Q: What is the target, and where is its site?

A: It is a YqcC-like domain-containing protein from Saccharophagus degradans, possibly just one domain. The site spans helices and neighbouring loops. Structures and outcomes here are all predictions, with no measurements behind them.

Q: These are the sequences, each numbered sequentially, without antibody numbering.

Target: MDLRANQLLSLLMDLEMHLRSASLWQAQLPSQAALASTQPFCVDTLEFQQWLQFVFIPRLRVLAETGQPLPLLCNVAPMVSDGDVFTGVNARAEIVHTLEQIDALISN

Starting nanobody: QVQLVESGGALVQPGGSLRLSCAASGFKYIILFMRWYRQAPGKEREWVAGMVYFDGATSYEDSVKGRFTISRDDARNTVYLQMNSLKPEDTAVYYCNVKSLSNYWGQGTQVTVSS

Modelled complex:
Amino acid sequence: MDLRANQLLSLLMDLEMHLRSASLWQAQLPSQAALASTQPFCVDTLEFQQWLQFVFIPRLRVLAETGQPLPLLCNVAPMVSDGDVFTGVNARAEIVHTLEQIDALISN
Amino acid sequence: QVQLVESGGALVQPGGSLRLSCAASGFKYIILFMRWYRQAPGKEREWVAGMVYFDGATSYEDSVKGRFTISRDDARNTVYLQMNSLKPEDTAVYYCNVKSLSNYWGQGTQVTVSS
């Protein structure tokens, strides 16, 4: 069991809360928009916030809840901090801070 | 500047093997997915295999499961598709796709499986 699991689960909850606060969390599954697509992972239409909601958070949550090893490296925060992603979005700073904490936790 | 360059496409007999390579360069931000697609003449492009970058999880289209393997070499920034037990229906142009901020596509490499 990875000793970081409980801390990671808490950070994933924080990330979800900030995404919801920013109106970046959606109720509809992207797979409905992708049902006419032959592409798994909802790949051609998947925006970064959808990747966070439907890939990043659930996959890390499963790893933490089942005691499986975490990835060796994680460097997601620069997508938001350095890039144009979420420019002008409410709670952007909180999203960046939470992603930095997740990056640091996983990469140690 | 982001570049994806595929190589390794060839003419091969049924039952043969090929390894496709996709050399990736110029990415500034995290890669979300690394994927292979193919397009046969007169057909729509279809997904073949994919990898979630951060944890290495892989998935495959049903018709290639057990025959194709997606992998990567982070030191060379290269994605591979190992194709074994090739069949004539695998004949297509194979495209590398990398999702980061945008979708990036290579120009494709031709695979032909014929006697």

Each variant is compared with the parent, the best design so far. Binder Y29, in CDR1, touches target P78, M79 and D82, while binder I30 touches target N75 and V76. Would Y29→F with I30→P make a stronger or weaker candidate?

A: Neither, it seems, so the parent stays. F29 meets target D82 and G83 while P30 takes over P78 and M79, perhaps an even trade.

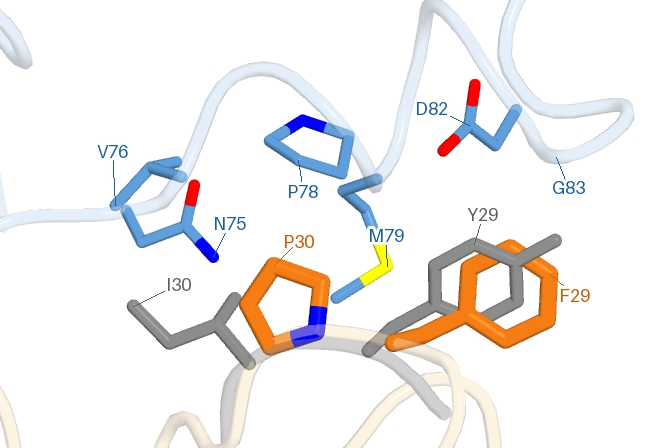
Y29→F and I30→P near target N75, V76, P78, M79, D82 and G83, with old side chains gray, new ones orange and target residues blue. These views use one predicted model apiece and draw its polar contacts as dashes; the discussion ignores those that don't recur across predictions.

Q: In CDR1, F33 rests on target F41, L46 and W51, and R35 grazes target V43. What is expected of F33→K with R35→F?

A: Probably much diminished binding, with no reliable pose. Lysine may suit that hydrophobic patch poorly, though either substitution could be responsible.

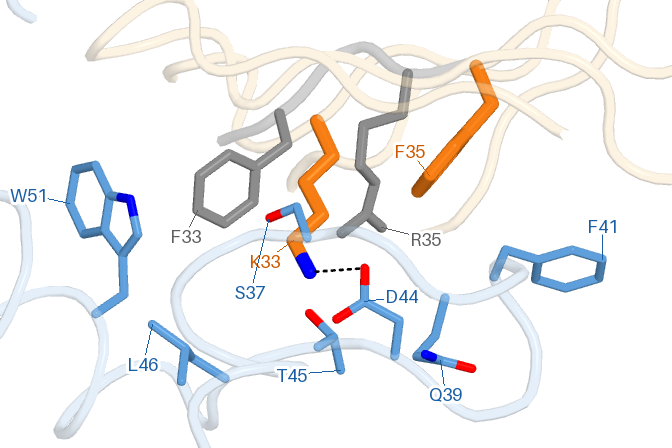
F33→K and R35→F near target F41, D44, L46 and W51.

Q: T58 and S59, in CDR2, make no lasting target contact. Does T58→I with S59→G help or hurt?

A: It is predicted to help, and becomes the parent. Both new residues only brush target F41. In the binder's framework, however, W47 gains target F41 and C42, and Y37 hydrogen-bonds to target D44. The pair may let this face settle closer.

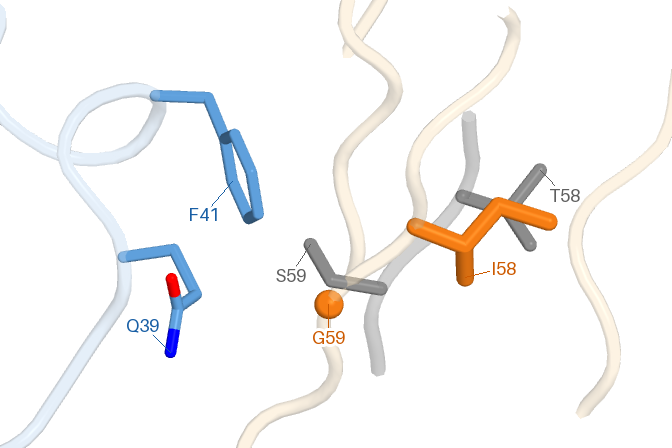
T58→I and S59→G near target Q39 and F41.

Q: Binder I30 touches target N75 and V76, and V52, in CDR2, touches target F41, V55 and R59. Does I30→L with V52→G make the binder stickier?

A: No, far less sticky in the prediction. L30 moves to target W51 and M79, G52 holds nothing steadily, and the pose shifts. Despite new polar contacts, binder F33, R35 and W47 lose their hold on target F41. Removing valine may leave a gap.

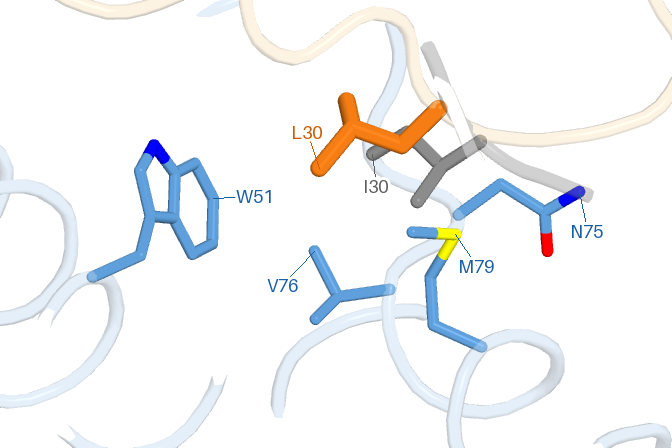
I30→L near target W51, N75, V76 and M79.

Q: Binder V52 has those same contacts, and S100, in CDR3, grazes target M79. Is binding better or worse with V52→H and S100→A?

A: Much worse, most likely, and no convincing pose emerges. Histidine may be too large and polar for valine's place, but its effect isn't isolated.

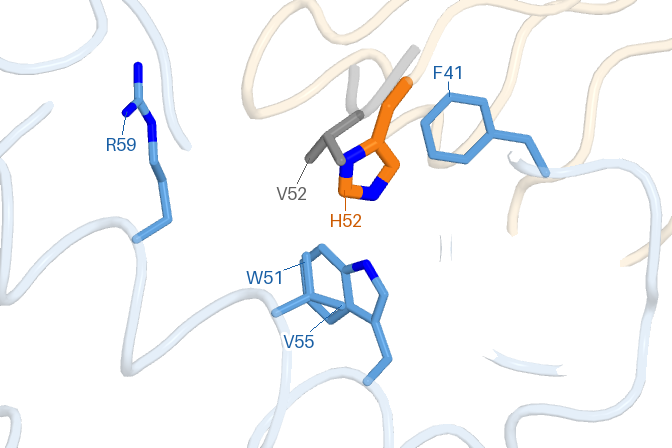
V52→H near target F41, W51, V55 and R59.

Q: Binder R35 now lies against target F41 and hydrogen-bonds to its backbone, which V52 also neighbours. Is it true that R35→F with V52→W binds more poorly?

A: Yes, far more poorly by prediction, without a dependable pose. Phenylalanine's side chain cannot make that bond, and tryptophan may crowd the interface.

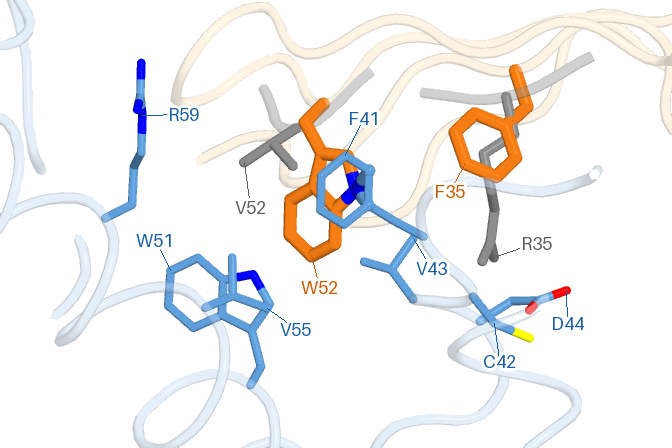
R35→F and V52→W near target F41, D44, V55 and R59.

Q: Would I30→L alone, replacing the isoleucine against target N75 and V76, be stronger or weaker?

A: Weaker, it seems. L30 keeps target V76 and gains M79 but loses N75. The two residues are equal in size, so shape probably matters.

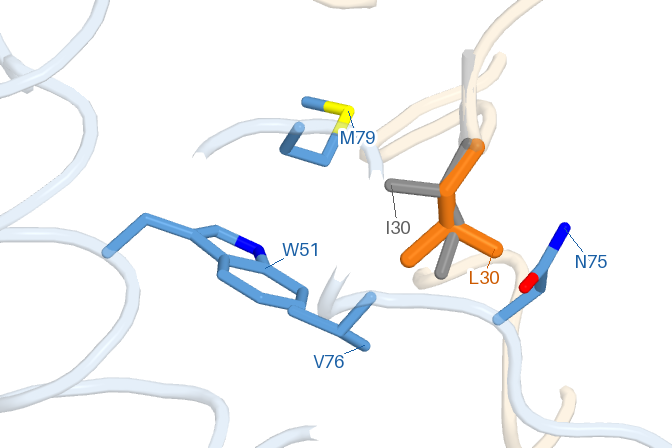
I30→L near target W51, N75, V76 and M79.

Q: D55, in CDR2, forms a salt bridge with target R59. What is the expected outcome of D55→E?

A: Probably diminished binding. E55 only skims target V55 and R59, the pose shifts, and binder R35 loses its backbone hydrogen bond. The charge is unchanged, so the extra carbon likely misplaces it.

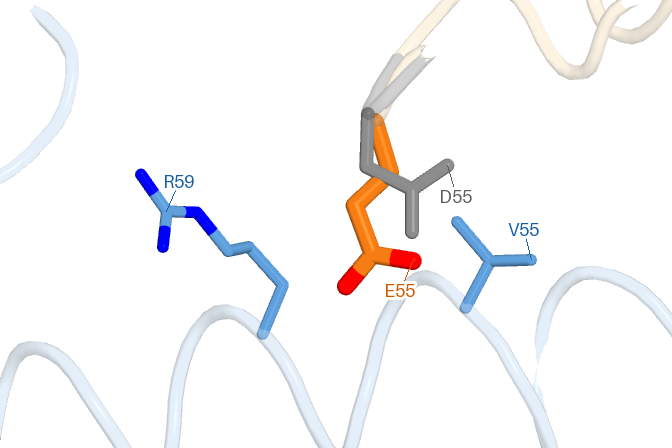
D55→E near target V55 and R59, with the old binder laid onto the new pose.

Q: Binder F33 now contacts target P40, F41, L46 and W51. How does F33→Y rate?

A: It is predicted to hurt. Y33 retains only target F41 and W51, and binder Y37 and N103 lose hydrogen bonds to target D44. The added hydroxyl may fit badly among nonpolar neighbours.

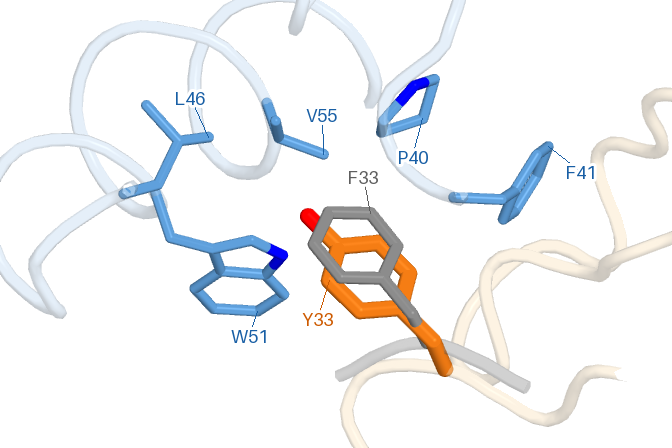
F33→Y near target P40, F41, L46, W51 and V55.

Q: L32, in CDR1, sits against target F48, W51 and M79. Is L32→W stickier?

A: No, about equally sticky as modelled, so the parent stays. W32 adds target L46 and E47, but binder V52 loses target V55 and binder F54 loses target P71. There seems to be room for the ring, with gains and losses cancelling.

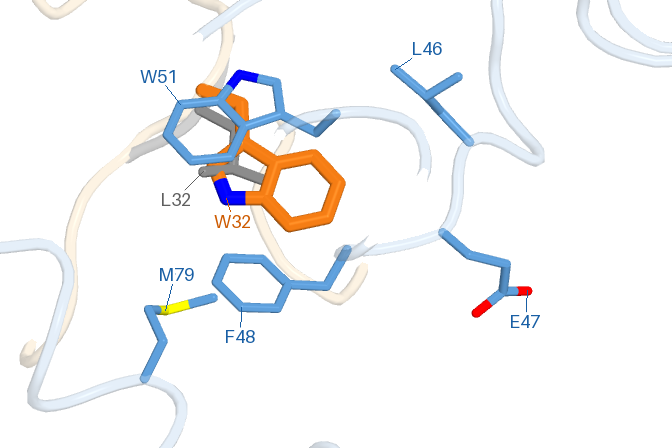
L32→W near target L46, E47, F48, W51 and M79.

Q: Is binding better or worse when F33→L replaces the ring against target P40, F41, L46 and W51?

A: Much worse, most likely, with no trustworthy pose. Leucine is hydrophobic too, which suggests the patch needs a broad, flat ring.

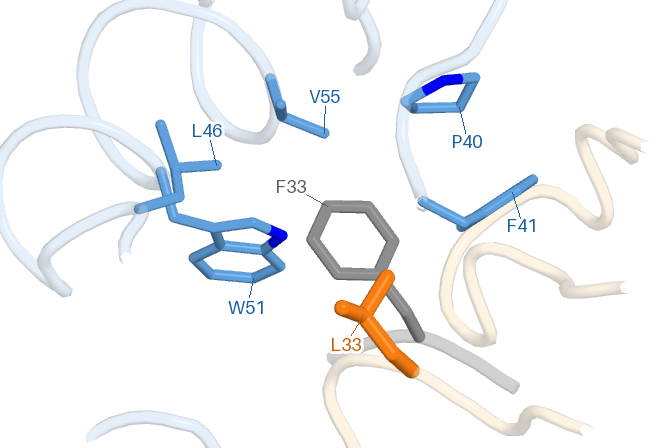
F33→L near target P40, F41, L46, W51 and V55.

Q: Binder I30 touches target N75 and V76, and A57, in CDR2, grazes target F41 and R59. Does I30→P with A57→G bind more poorly?

A: No, it is predicted to bind more strongly, and becomes the parent. P30 keeps both contacts and takes target P78 and M79 from binder Y29, while G57 grazes what alanine did. Proline may stiffen CDR1, but it brought no gain alongside Y29→F, so the credit stays with the pair.

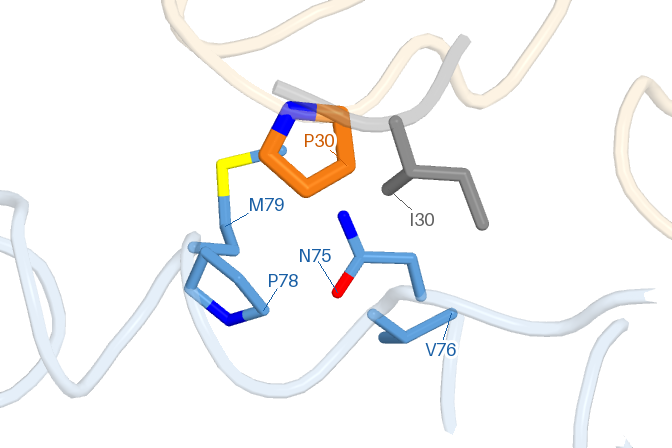
I30→P near target N75, V76, P78 and M79.

Q: F54, in CDR2, nestles among target W51, F56, R59, L60 and P71, and L101, in CDR3, touches target M79. Would F54→D with L101→F be stronger or weaker?

A: Far weaker, it seems, with no credible pose. Burying a charge in that mostly hydrophobic pocket is probably costly, though F101 may contribute.

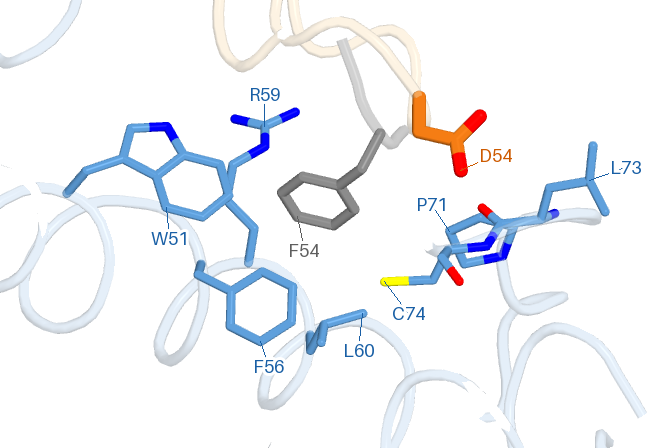
F54→D near target W51, F56, R59, L60 and P71, with the variant laid onto the parent's pose.

Q: Binder P30 covers target N75, V76, P78 and M79, and F54 occupies that pocket. What is expected of P30→E with F54→P?

A: Probably greatly diminished binding, and the pose is uncertain. Proline could underfill the pocket, and glutamate puts charge on a largely nonpolar surface. Their effects cannot be separated.

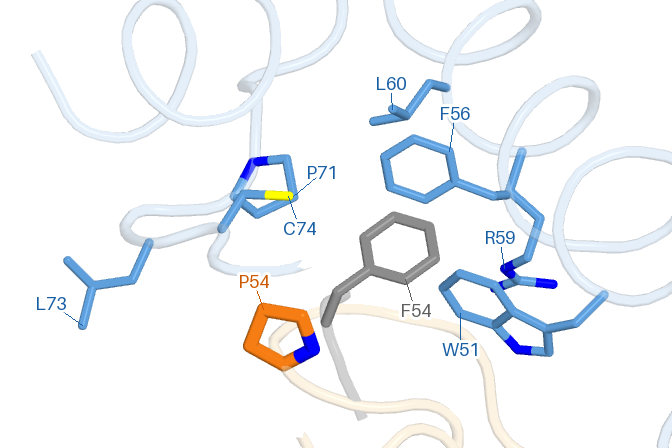
F54→P near target W51, F56, R59, L60 and P71, with the variant laid onto the parent's pose.

Q: Binder F33 now lies on target F41, L46, W51 and V55. Does F33→R help or hurt?

A: It is predicted to hurt badly, leaving no reliable pose. Like lysine, arginine swaps the ring for a flexible, charged chain, probably a poor match here.

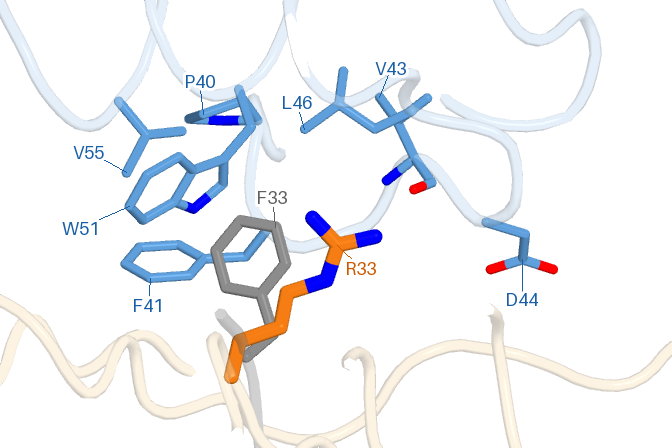
F33→R near target F41, L46, W51 and V55, with the variant laid onto the parent's pose.

Q: M34, in CDR1, has no persistent target contact. Does M34→L make the binder stickier?

A: Yes, stickier in the prediction, and it becomes the parent. L34 makes no steady contact either, so contacts don't explain the gain. This position usually faces a nanobody's core, where leucine might steady the loop.

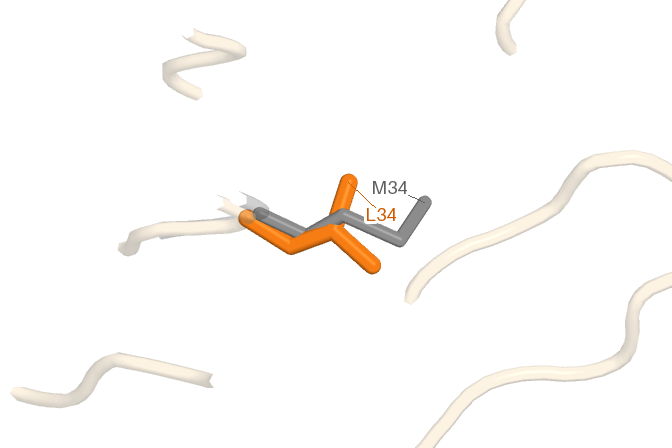
M34→L, with no target residue close enough to draw.

Q: In this parent, binder D55 still pairs with target R59. Is binding better or worse with D55→E?

A: Much worse, most likely, this time without a convincing pose. Again, the salt bridge seems to need the shorter side chain.

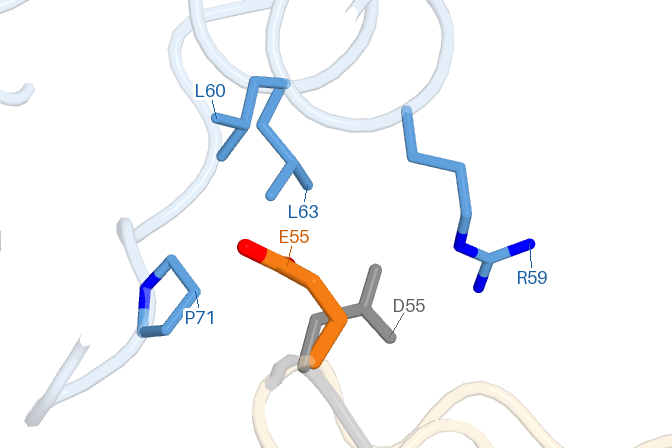
D55→E near target R59, L60, L63 and P71, with the variant laid onto the parent's pose.

Q: Which design is best overall?

A: The one carrying I30→P, M34→L, A57→G, T58→I and S59→G. It is predicted to bind far better than the start, with a confidently modelled interface.

Final nanobody: QVQLVESGGALVQPGGSLRLSCAASGFKYPILFLRWYRQAPGKEREWVAGMVYFDGGIGYEDSVKGRFTISRDDARNTVYLQMNSLKPEDTAVYYCNVKSLSNYWGQGTQVTVSS

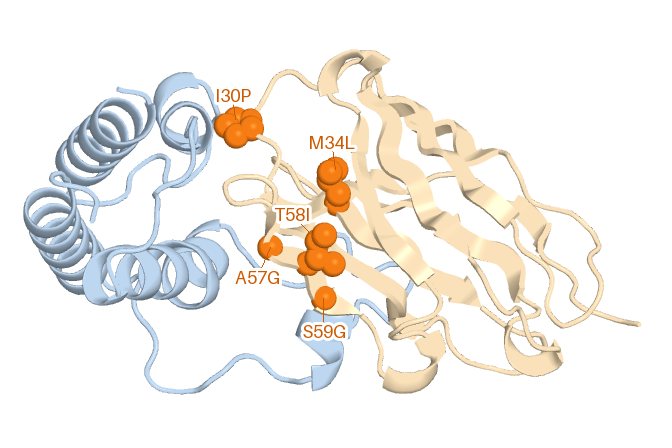
The final complex, with the target pale blue, the binder pale orange and side chains that differ from the start as orange spheres.

Q: What does this target want from a binder?

A: The predictions favor hydrophobic side chains around target W51: phenylalanine at binder 33, leucine or tryptophan at 32, and phenylalanine at 54, reaching target F56, L60 and P71. Binder P30 and L101 cover target M79, Y29 lies against target D82, and a short aspartate at 55 pairs with target R59. Leucine at 34 and the combined G57, I58 and G59 background are favored despite little direct contact.

They disfavor tyrosine, leucine or positive charge at binder 33, leucine at 30 and glutamate at 55. Keeping binder R35, V52 and F54 also looks prudent, though these were only replaced alongside other substitutions.